The target is a DUF3630 family protein from Chitinophagaceae.

Target sequence: MQTKNGYPEVVLAAPCESSFFYTTADWLRHEIGISFCNKEKQQNSIYWKFYFGTGIIVLKYDPSTGISLCPAQFANATIEEKAAFKMLTDTMEKANVLIS

Starting antibody Fv, numbered sequentially along each chain: VH: QVQLVQSGAEVKKPGASVKVSCKAFGYTFTDYYMHWVRQAPGQGLEWVGWINARNGDTKYAQKFQGRVTMTRDTSISTAYMELSRLRSDDTAVYYCARALDPDDPDEMAVWGQGTMVTVSS VL: DIQMTQSPSSVSASVGDRVTIACRASQDIDYALNWYQQRPGKAPQLLIIAAFILHSGVPSRFSGSGSGTDFTLTINSLQPEDFATYYCQQYYSSPTTFGGGTKLEIK

Structure prediction before any mutation:
Amino acid sequence: MQTKNGYPEVVLAAPCESSFFYTTADWLRHEIGISFCNKEKQQNSIYWKFYFGTGIIVLKYDPSTGISLCPAQFANATIEEKAAFKMLTDTMEKANVLIS
Amino acid sequence: QVQLVQSGAEVKKPGASVKVSCKAFGYTFTDYYMHWVRQAPGQGLEWVGWINARNGDTKYAQKFQGRVTMTRDTSISTAYMELSRLRSDDTAVYYCARALDPDDPDEMAVWGQGTMVTVSS
Amino acid sequence: DIQMTQSPSSVSASVGDRVTIACRASQDIDYALNWYQQRPGKAPQLLIIAAFILHSGVPSRFSGSGSGTDFTLTINSLQPEDFATYYCQQYYSSPTTFGGGTKLEIK
């Protein structure tokens, strides 16, 4: 389950305006029922975390790369956090909300 | 169902203290920040501070620093706000309000019914 | 501290009207603005988050817009239950602060 950065990542949107991040976050909250925590903004990037299963996932925004989901620990994600991330993507697939 | 139930109205004299309670129902109490917001009669909303229910950390608005103490009892899912050295301009309705998202204080999503505190000679 | 200025302080309107309420921040707060509705004698209720996102259960006649320093709340086709006081709140920096409120009254 290797990624180019040593952790799994799902791209939800190509480069876009920051307003679309808040729309995407609300969509995930409504469709999946997640609650965000530890909301951070660094320069032009946004990192909103949420618990899912036994792990912490981040919804991230960068104006140059867009919007994506990944384990909050990135390359340091544990096996348990990677498993939680897979559960999330499986749940999104069953709800027809995953990008094909 | 998520609900916050506050203690009853209080009448105090200047110089006294008041402690308002806010009991939480229907959610994991330790996951969320609790705000306290007051409203003087006919006036707007004024933020007093928050407490992190998980670890007890607090932040207070500068005008209340030194007079307010926020605490919580995780065993009974209850937050408290104590305001000391009361003055007549502390007369207000005091609300507790739970944050929207876990471990983040940005929004005030669930509100208690309010507690009227009247300070008069 | 960031000051939040609401205008007008009050407005009279009829059922069915469109009403716009303004909120201005003393500095750029990006999208870090919430709106609250307070009906007479009731606790406030969260209405809009992140300047434009409707909170769960809020009717679609409500909308928010703006970013930076200038924000608006719009109510399309005003209903009897919408006569209330509306507050903006910034959470861009500590301490979080409220606007002074806008009271919406029956004409």

All structures and binding outcomes described here were computed, and none was measured.

## Variant 1: heavy 101 and 102

Changing heavy aspartate 101 to tyrosine and heavy proline 102 to threonine was predicted to be beneficial. In CDR-H3, Asp101 had formed salt bridges with target Arg29 and Lys39, whereas the tyrosine lay against Arg29 and hydrogen-bonded to target Asp26. Heavy Thr102 hydrogen-bonded to target Ser35, where the proline had only rested. The pose shifted, with heavy Asp104 gaining a salt bridge to Arg29 and heavy Glu107 losing one to Lys39. The new hydrogen bonds may explain the gain, though neither replacement could be credited alone. This variant became the parent sequence.

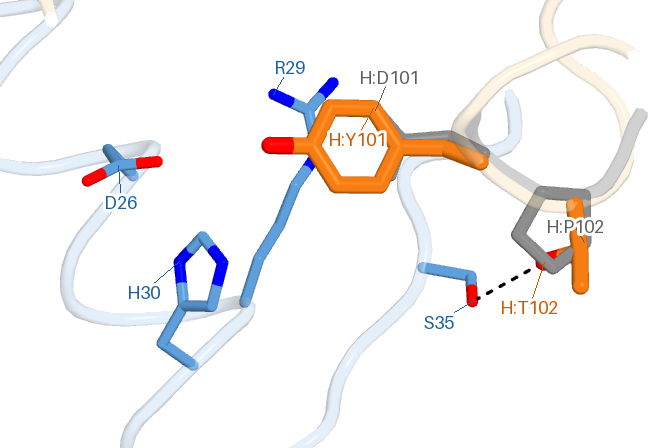
Heavy aspartate 101 to tyrosine and proline 102 to threonine, with old side chains gray, new ones orange, and target Asp26, Arg29, His30 and Ser35 blue. Only one of the repeated predictions is pictured each time, with dashes for its possible hydrogen bonds; the discussion ignores those that don't recur across predictions.

## Variant 2: heavy 104 and light 31

With heavy aspartate 104 changed to isoleucine and light tyrosine 31 to histidine, the design scored far below the parent sequence. The aspartate had paired with target Arg29 and Lys39, and the CDR-L1 tyrosine had covered target Ser19 and Tyr22. No reliable complex was predicted, perhaps because of the lost charge, the smaller ring or both.

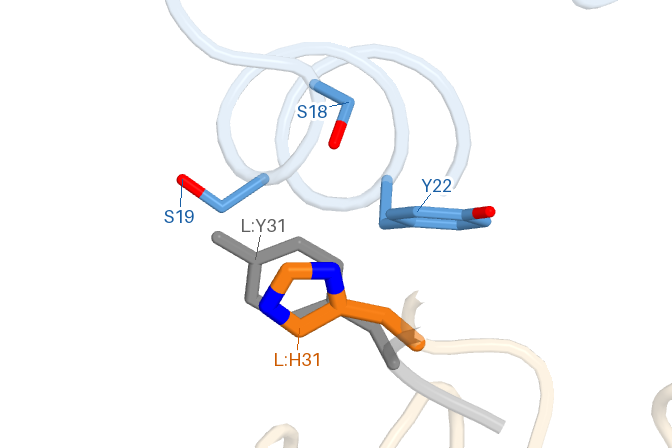
Light tyrosine 31 to histidine, beside target Ser18, Ser19 and Tyr22.

## Variant 3: heavy 106

The replacement of heavy aspartate 106 to tryptophan was predicted to diminish binding sharply. Asp106 had formed a salt bridge with target Lys39, which a bulky, neutral indole cannot reproduce. That loss was a plausible cause, although the variant's placement was too uncertain to show its new contacts.

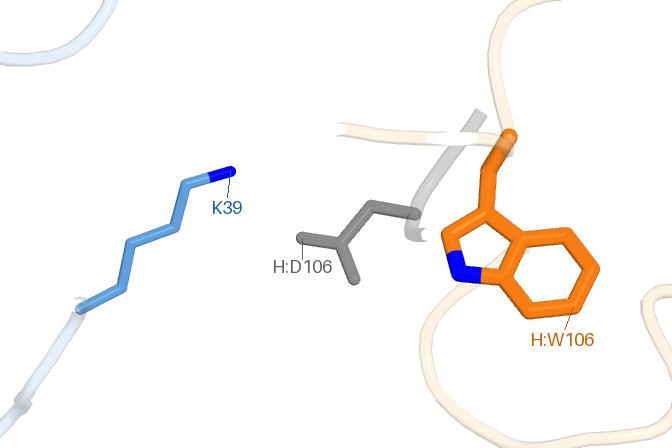
Heavy aspartate 106 to tryptophan, with target Lys39.

## Variant 4: light 30

Changing light aspartate 30 to tyrosine was predicted to be strongly deleterious. This CDR-L1 aspartate had made a salt bridge with target Lys41 and a hydrogen bond with target Tyr22. Tyrosine removed the charge and added bulk, and no dependable binding mode emerged.

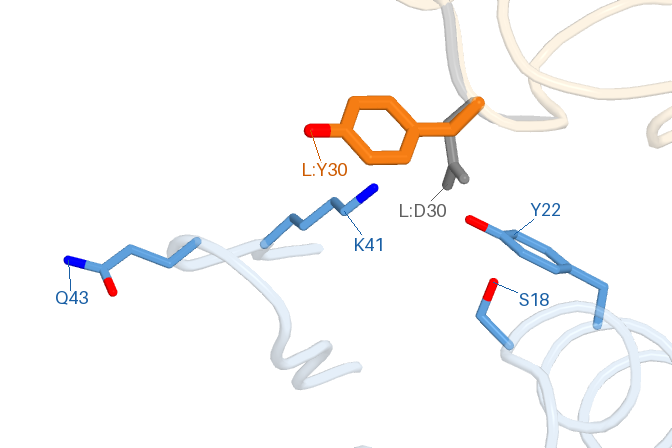
Light aspartate 30 to tyrosine, near target Ser18, Tyr22, Lys41 and Gln43.

## Variant 5: light 30

A change of light aspartate 30 to threonine scored far below the parent sequence, again without a trustworthy pose. Threonine is small and polar but cannot form an ion pair with target Lys41. Since both a small and a large neutral residue fared badly, the missing charge was a likelier explanation than crowding.

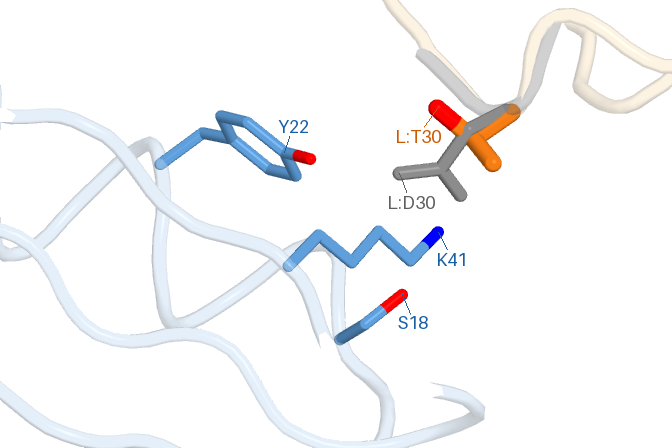
Light aspartate 30 to threonine, near target Ser18, Tyr22 and Lys41.

## Variant 6: heavy 103

Changing heavy aspartate 103 to glycine was predicted to boost binding greatly. The aspartate had only grazed target Phe36, and the glycine only grazed target Ser35, so contacts did not explain the gain. Glycine may have eased a turn in CDR-H3 or relieved repulsion within this acidic loop. The replacement was carried forward.

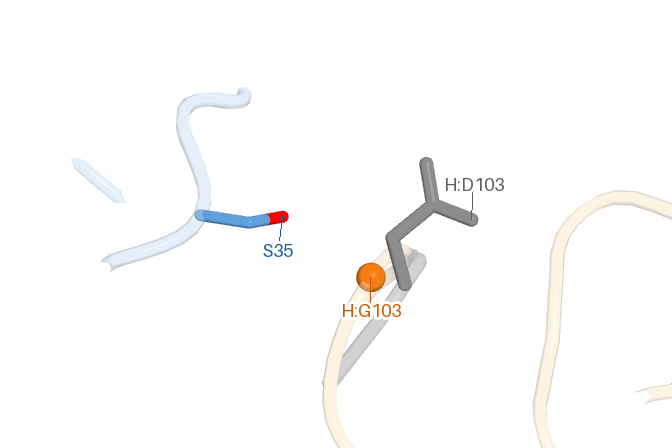
Heavy aspartate 103 to glycine, with target Ser35.

## Variant 7: light 32

With light alanine 32 changed to leucine, the design scored above the parent sequence. Alanine had made no consistent contact, but leucine reached target Tyr22 and Trp48. Covering these aromatic side chains with a larger hydrophobic group probably outweighed the loss of light Asp30's hydrogen bond and packing with Tyr22. Leu32 joined the parent sequence.

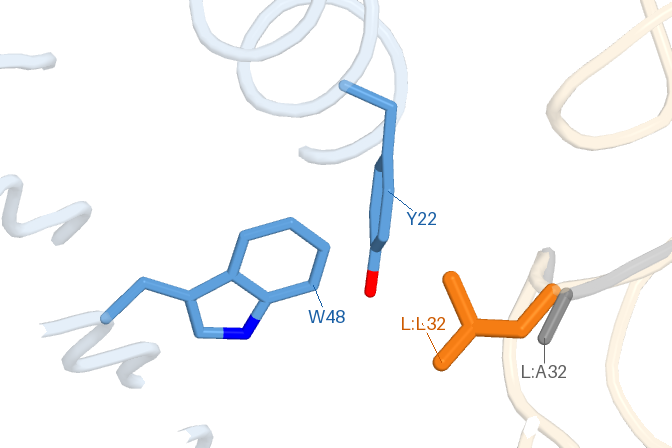
Light alanine 32 to leucine, beside target Tyr22 and Trp48.

## Variant 8: heavy 101 and 103

Together, heavy tyrosine 101 to glycine and heavy glycine 103 to asparagine were predicted to be highly deleterious. The tyrosine had lain against target Asp26, Arg29 and His30 while hydrogen-bonding to Asp26, and glycine scarcely reached Arg29. Heavy Asn103 merely brushed target Ser35 and Phe36. New contacts from light Ala50 and Ile53 to target Tyr22 did not compensate. Losing the ring was probably costly, but the asparagine may also have contributed.

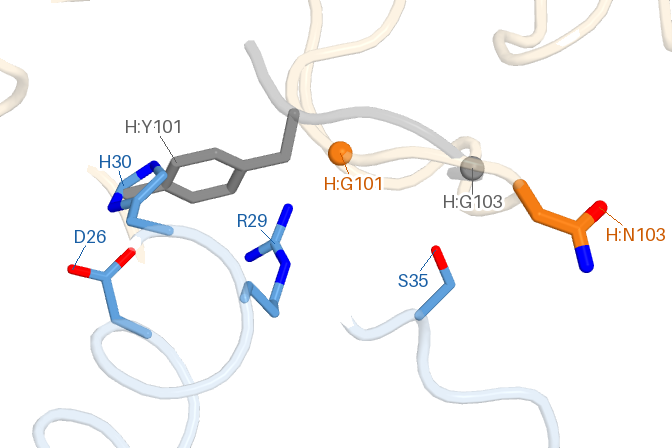
Heavy tyrosine 101 to glycine and glycine 103 to asparagine, with target Asp26, Arg29, His30 and Ser35.

## Variant 9: heavy 101 and light 52

Combining heavy tyrosine 101 to tryptophan with light phenylalanine 52 to proline was predicted to diminish binding severely. No convincing complex resulted. Tryptophan is larger and lacks the hydroxyl suited to target Asp26, while proline removed a ring that had rested on target Ser19 and Tyr22 and may have distorted CDR-L2. The two effects could not be separated.

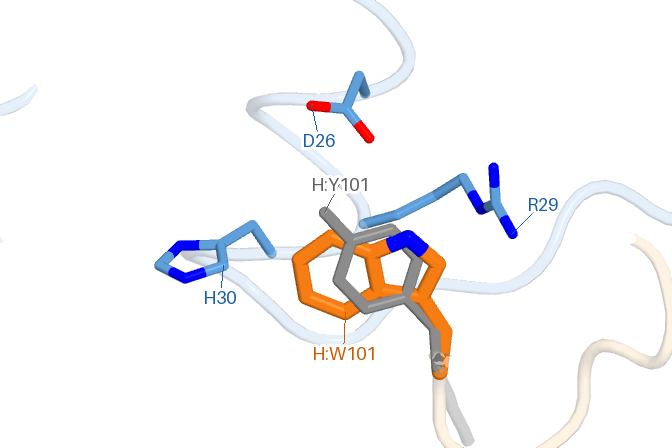
Heavy tyrosine 101 to tryptophan, near target Asp26, Arg29 and His30.

## Variant 10: heavy 101

The variant changing heavy tyrosine 101 to glutamate scored far below the parent sequence. Glutamate formed salt bridges with target Arg29 and Lys39 and a hydrogen bond to the backbone of target Phe36, but gave up target Asp26 and His30. Meanwhile, heavy Asp104 switched from Arg29 to Lys39, heavy Glu107 lost Arg29, and light Leu32 lost target Trp48. The added acid apparently competed for partners that its neighbours had already engaged.

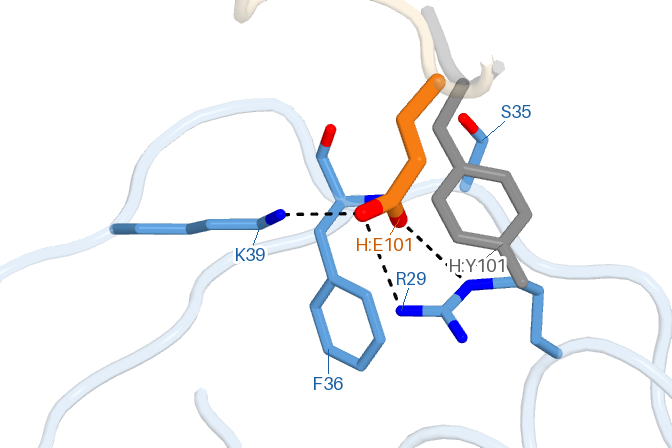
Heavy tyrosine 101 to glutamate, with target Arg29, Ser35, Phe36 and Lys39.

## Variant 11: heavy 101

Changing heavy tyrosine 101 to leucine was predicted to be strongly deleterious, and the antibody could not be placed with confidence. Leucine offers neither a flat ring for target Arg29 and His30 nor a hydrogen-bond donor for target Asp26. Hydrophobicity alone therefore seemed insufficient here.

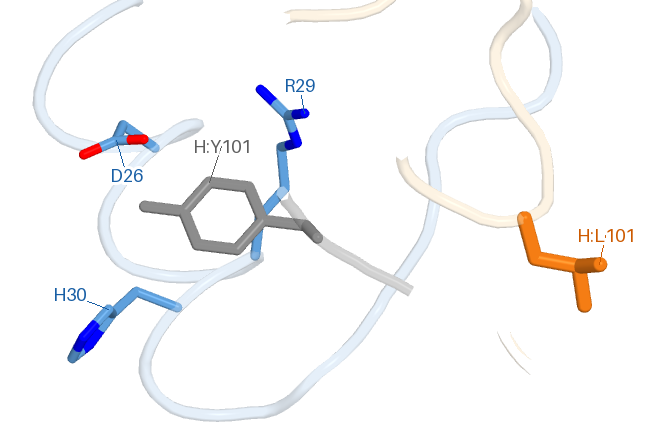
Heavy tyrosine 101 to leucine, near target Asp26, Arg29 and His30.

## Variant 12: light 30 and 91

Light aspartate 30 to tyrosine, paired with light tyrosine 91 to lysine, was predicted to diminish binding greatly. Tyr30 still touched target Lys41, but without the salt bridge. In CDR-L3, Tyr91 had only skimmed target Lys39, whereas the new lysine put a positive charge near target Arg29. Both changes probably worsened the electrostatic match, despite a new backbone hydrogen bond from heavy Gly103 to target Ser35.

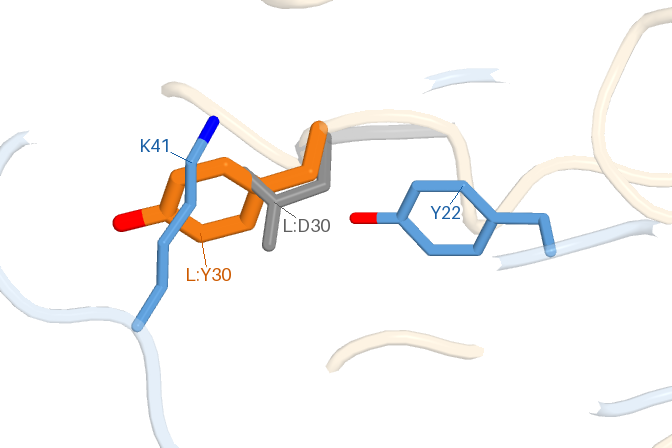
Light aspartate 30 to tyrosine, beside target Tyr22 and Lys41.

## Variant 13: heavy 104 and 106

With heavy aspartate 104 changed to glutamate and heavy aspartate 106 to tyrosine, the design scored below the parent sequence. Glu104 kept the salt bridge to target Arg29 and added contacts with target Ser35 and Phe36, including a hydrogen bond to the latter's backbone. Tyr106 simply leaned on target Lys39, where aspartate had paired with both Arg29 and Lys39, and light Ile53 lost touch with target Asp26. The forfeited ion pairs may have outweighed the additions.

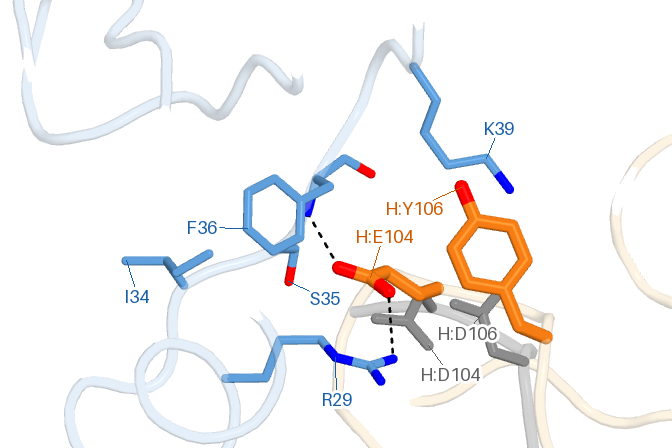
Heavy aspartate 104 to glutamate and aspartate 106 to tyrosine, with target Arg29, Ser35, Phe36 and Lys39.

## Variant 14: heavy 103 and 107

Changing heavy glycine 103 to tryptophan and heavy glutamate 107 to tryptophan was predicted to be severely deleterious. Gly103 had hardly contacted target Ser35, while Glu107 had formed a salt bridge with target Arg29. No credible pose was found, possibly because two large rings crowded the loop and an ion pair was removed.

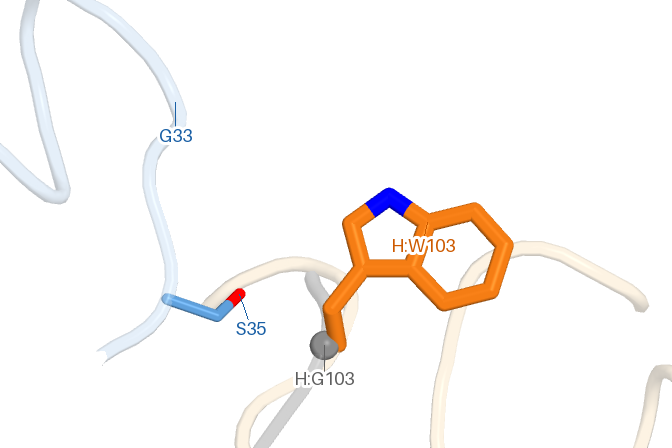
Heavy glycine 103 to tryptophan, near target Gly33 and Ser35.

## Variant 15: heavy 101

A change of heavy tyrosine 101 to methionine scored far below the parent sequence. Methionine preserved contact with target Arg29 and His30 but lost both the packing and the hydrogen bond with target Asp26. This suggested that the tyrosine's hydroxyl, its rigid ring or both mattered beyond simply filling space.

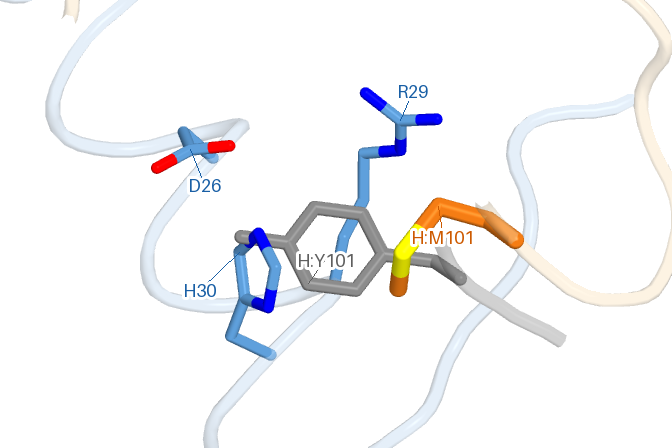
Heavy tyrosine 101 to methionine, beside target Asp26, Arg29 and His30.

## Variant 16: light 53

Changing light isoleucine 53 to valine was predicted to diminish binding sharply. The CDR-L2 isoleucine had sat against target Asp26, whereas valine made only glancing contact with target Thr23 and Asp26. Neighbouring light Phe52 also lost target Tyr22. Removing a single methylene group apparently loosened the loop's fit against this helical surface.

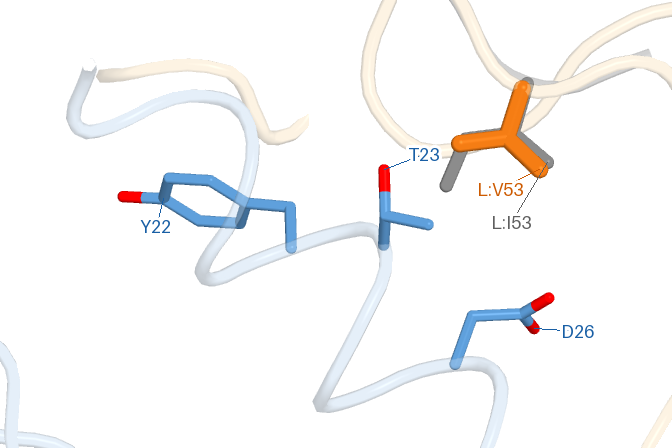
Light isoleucine 53 to valine, with target Tyr22, Thr23 and Asp26.

## Variant 17: light 32

The replacement of light leucine 32 to serine was predicted to be deleterious. The contacts with target Tyr22 and Trp48 disappeared, and serine made no lasting ones of its own. Like the original alanine, it was probably too short to reach the aromatic patch.

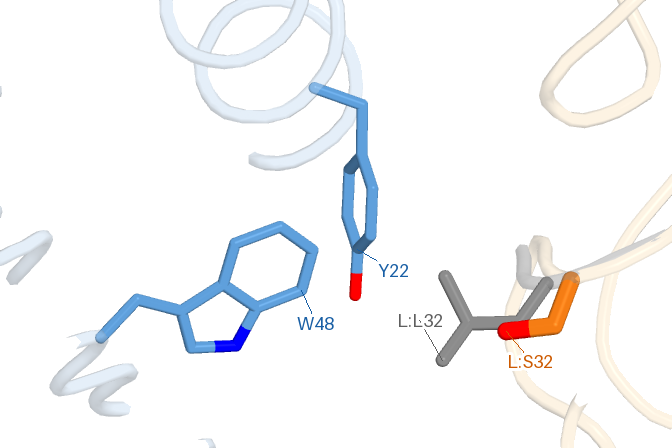
Light leucine 32 to serine, beside target Tyr22 and Trp48.

## Variant 18: heavy 101 and light 92

Heavy tyrosine 101 to asparagine, combined with light tyrosine 92 to aspartate, scored far below the parent sequence. Asn101 lost the hydrogen bond to target Asp26 and only brushed target Arg29, Ser35 and Phe36. Light Tyr92 had lacked a stable contact, and Asp92 gained a salt bridge to target Lys41, but light Asp30 lost its own and hydrogen-bonded to target Tyr22 instead. In the shifted pose, heavy Asp104 gained Lys39 while heavy Glu107 lost Arg29. Ion pairs thus seemed merely to be exchanged, leaving nothing to offset the missing ring at heavy 101.

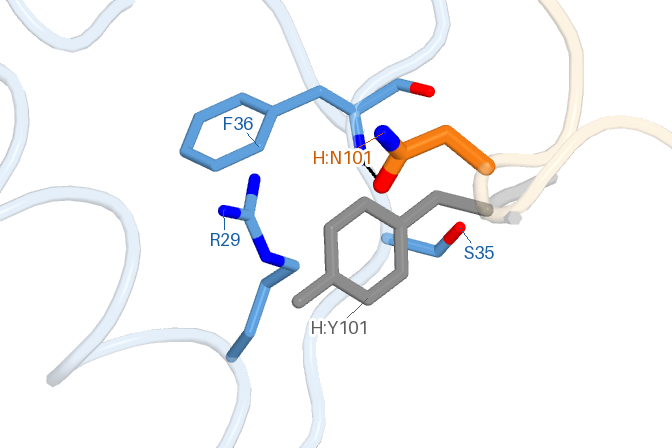
Heavy tyrosine 101 to asparagine, with target Arg29, Ser35 and Phe36.

## The resulting design and the target's preferences

Variant 7 was the best design overall and scored far above the start. It carried heavy Tyr101, Thr102 and Gly103 with light Leu32, and its interface was predicted with moderate confidence.

Final sequence: VH: QVQLVQSGAEVKKPGASVKVSCKAFGYTFTDYYMHWVRQAPGQGLEWVGWINARNGDTKYAQKFQGRVTMTRDTSISTAYMELSRLRSDDTAVYYCARALYTGDPDEMAVWGQGTMVTVSS VL: DIQMTQSPSSVSASVGDRVTIACRASQDIDYLLNWYQQRPGKAPQLLIIAAFILHSGVPSRFSGSGSGTDFTLTINSLQPEDFATYYCQQYYSSPTTFGGGTKLEIK

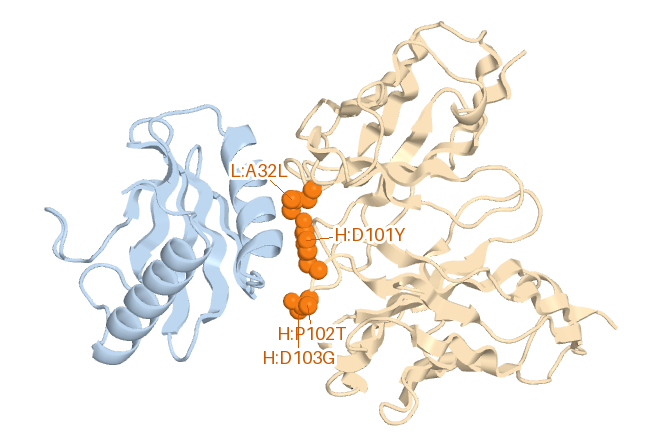
The whole final complex, with the target pale blue, the binder pale orange and side chains that differ from the start as orange spheres.

The predictions favor tyrosine at heavy 101, where it can lie against target Arg29 and His30 and hydrogen-bond to Asp26. Glutamate, leucine and methionine were each much poorer substitutes. Next to it, the predictions favor glycine over aspartate at heavy 103. Heavy Thr102 made a backbone hydrogen bond to target Ser35, but was never assessed alone.

They also favor acidic side chains facing the target's basic residues: heavy Asp104, Asp106 and Glu107 around Arg29 and Lys39, and light Asp30 at Lys41. Single replacements supported this for Asp106 and Asp30, while the evidence for the other two came from paired changes.

On the light chain, the preferred hydrophobic side chains are long enough to reach their partners, with Leu32 against target Tyr22 and Trp48 and Ile53 against target Asp26. The rings of light Tyr31 and Phe52 covered target Ser19 and Tyr22, though their separate contributions were not established.

The predictions argue against neutralizing the paired acids, adding acids that compete for the same partners, placing a positive charge near target Arg29, introducing tryptophan at the tested CDR-H3 positions, or shortening light 32 and 53.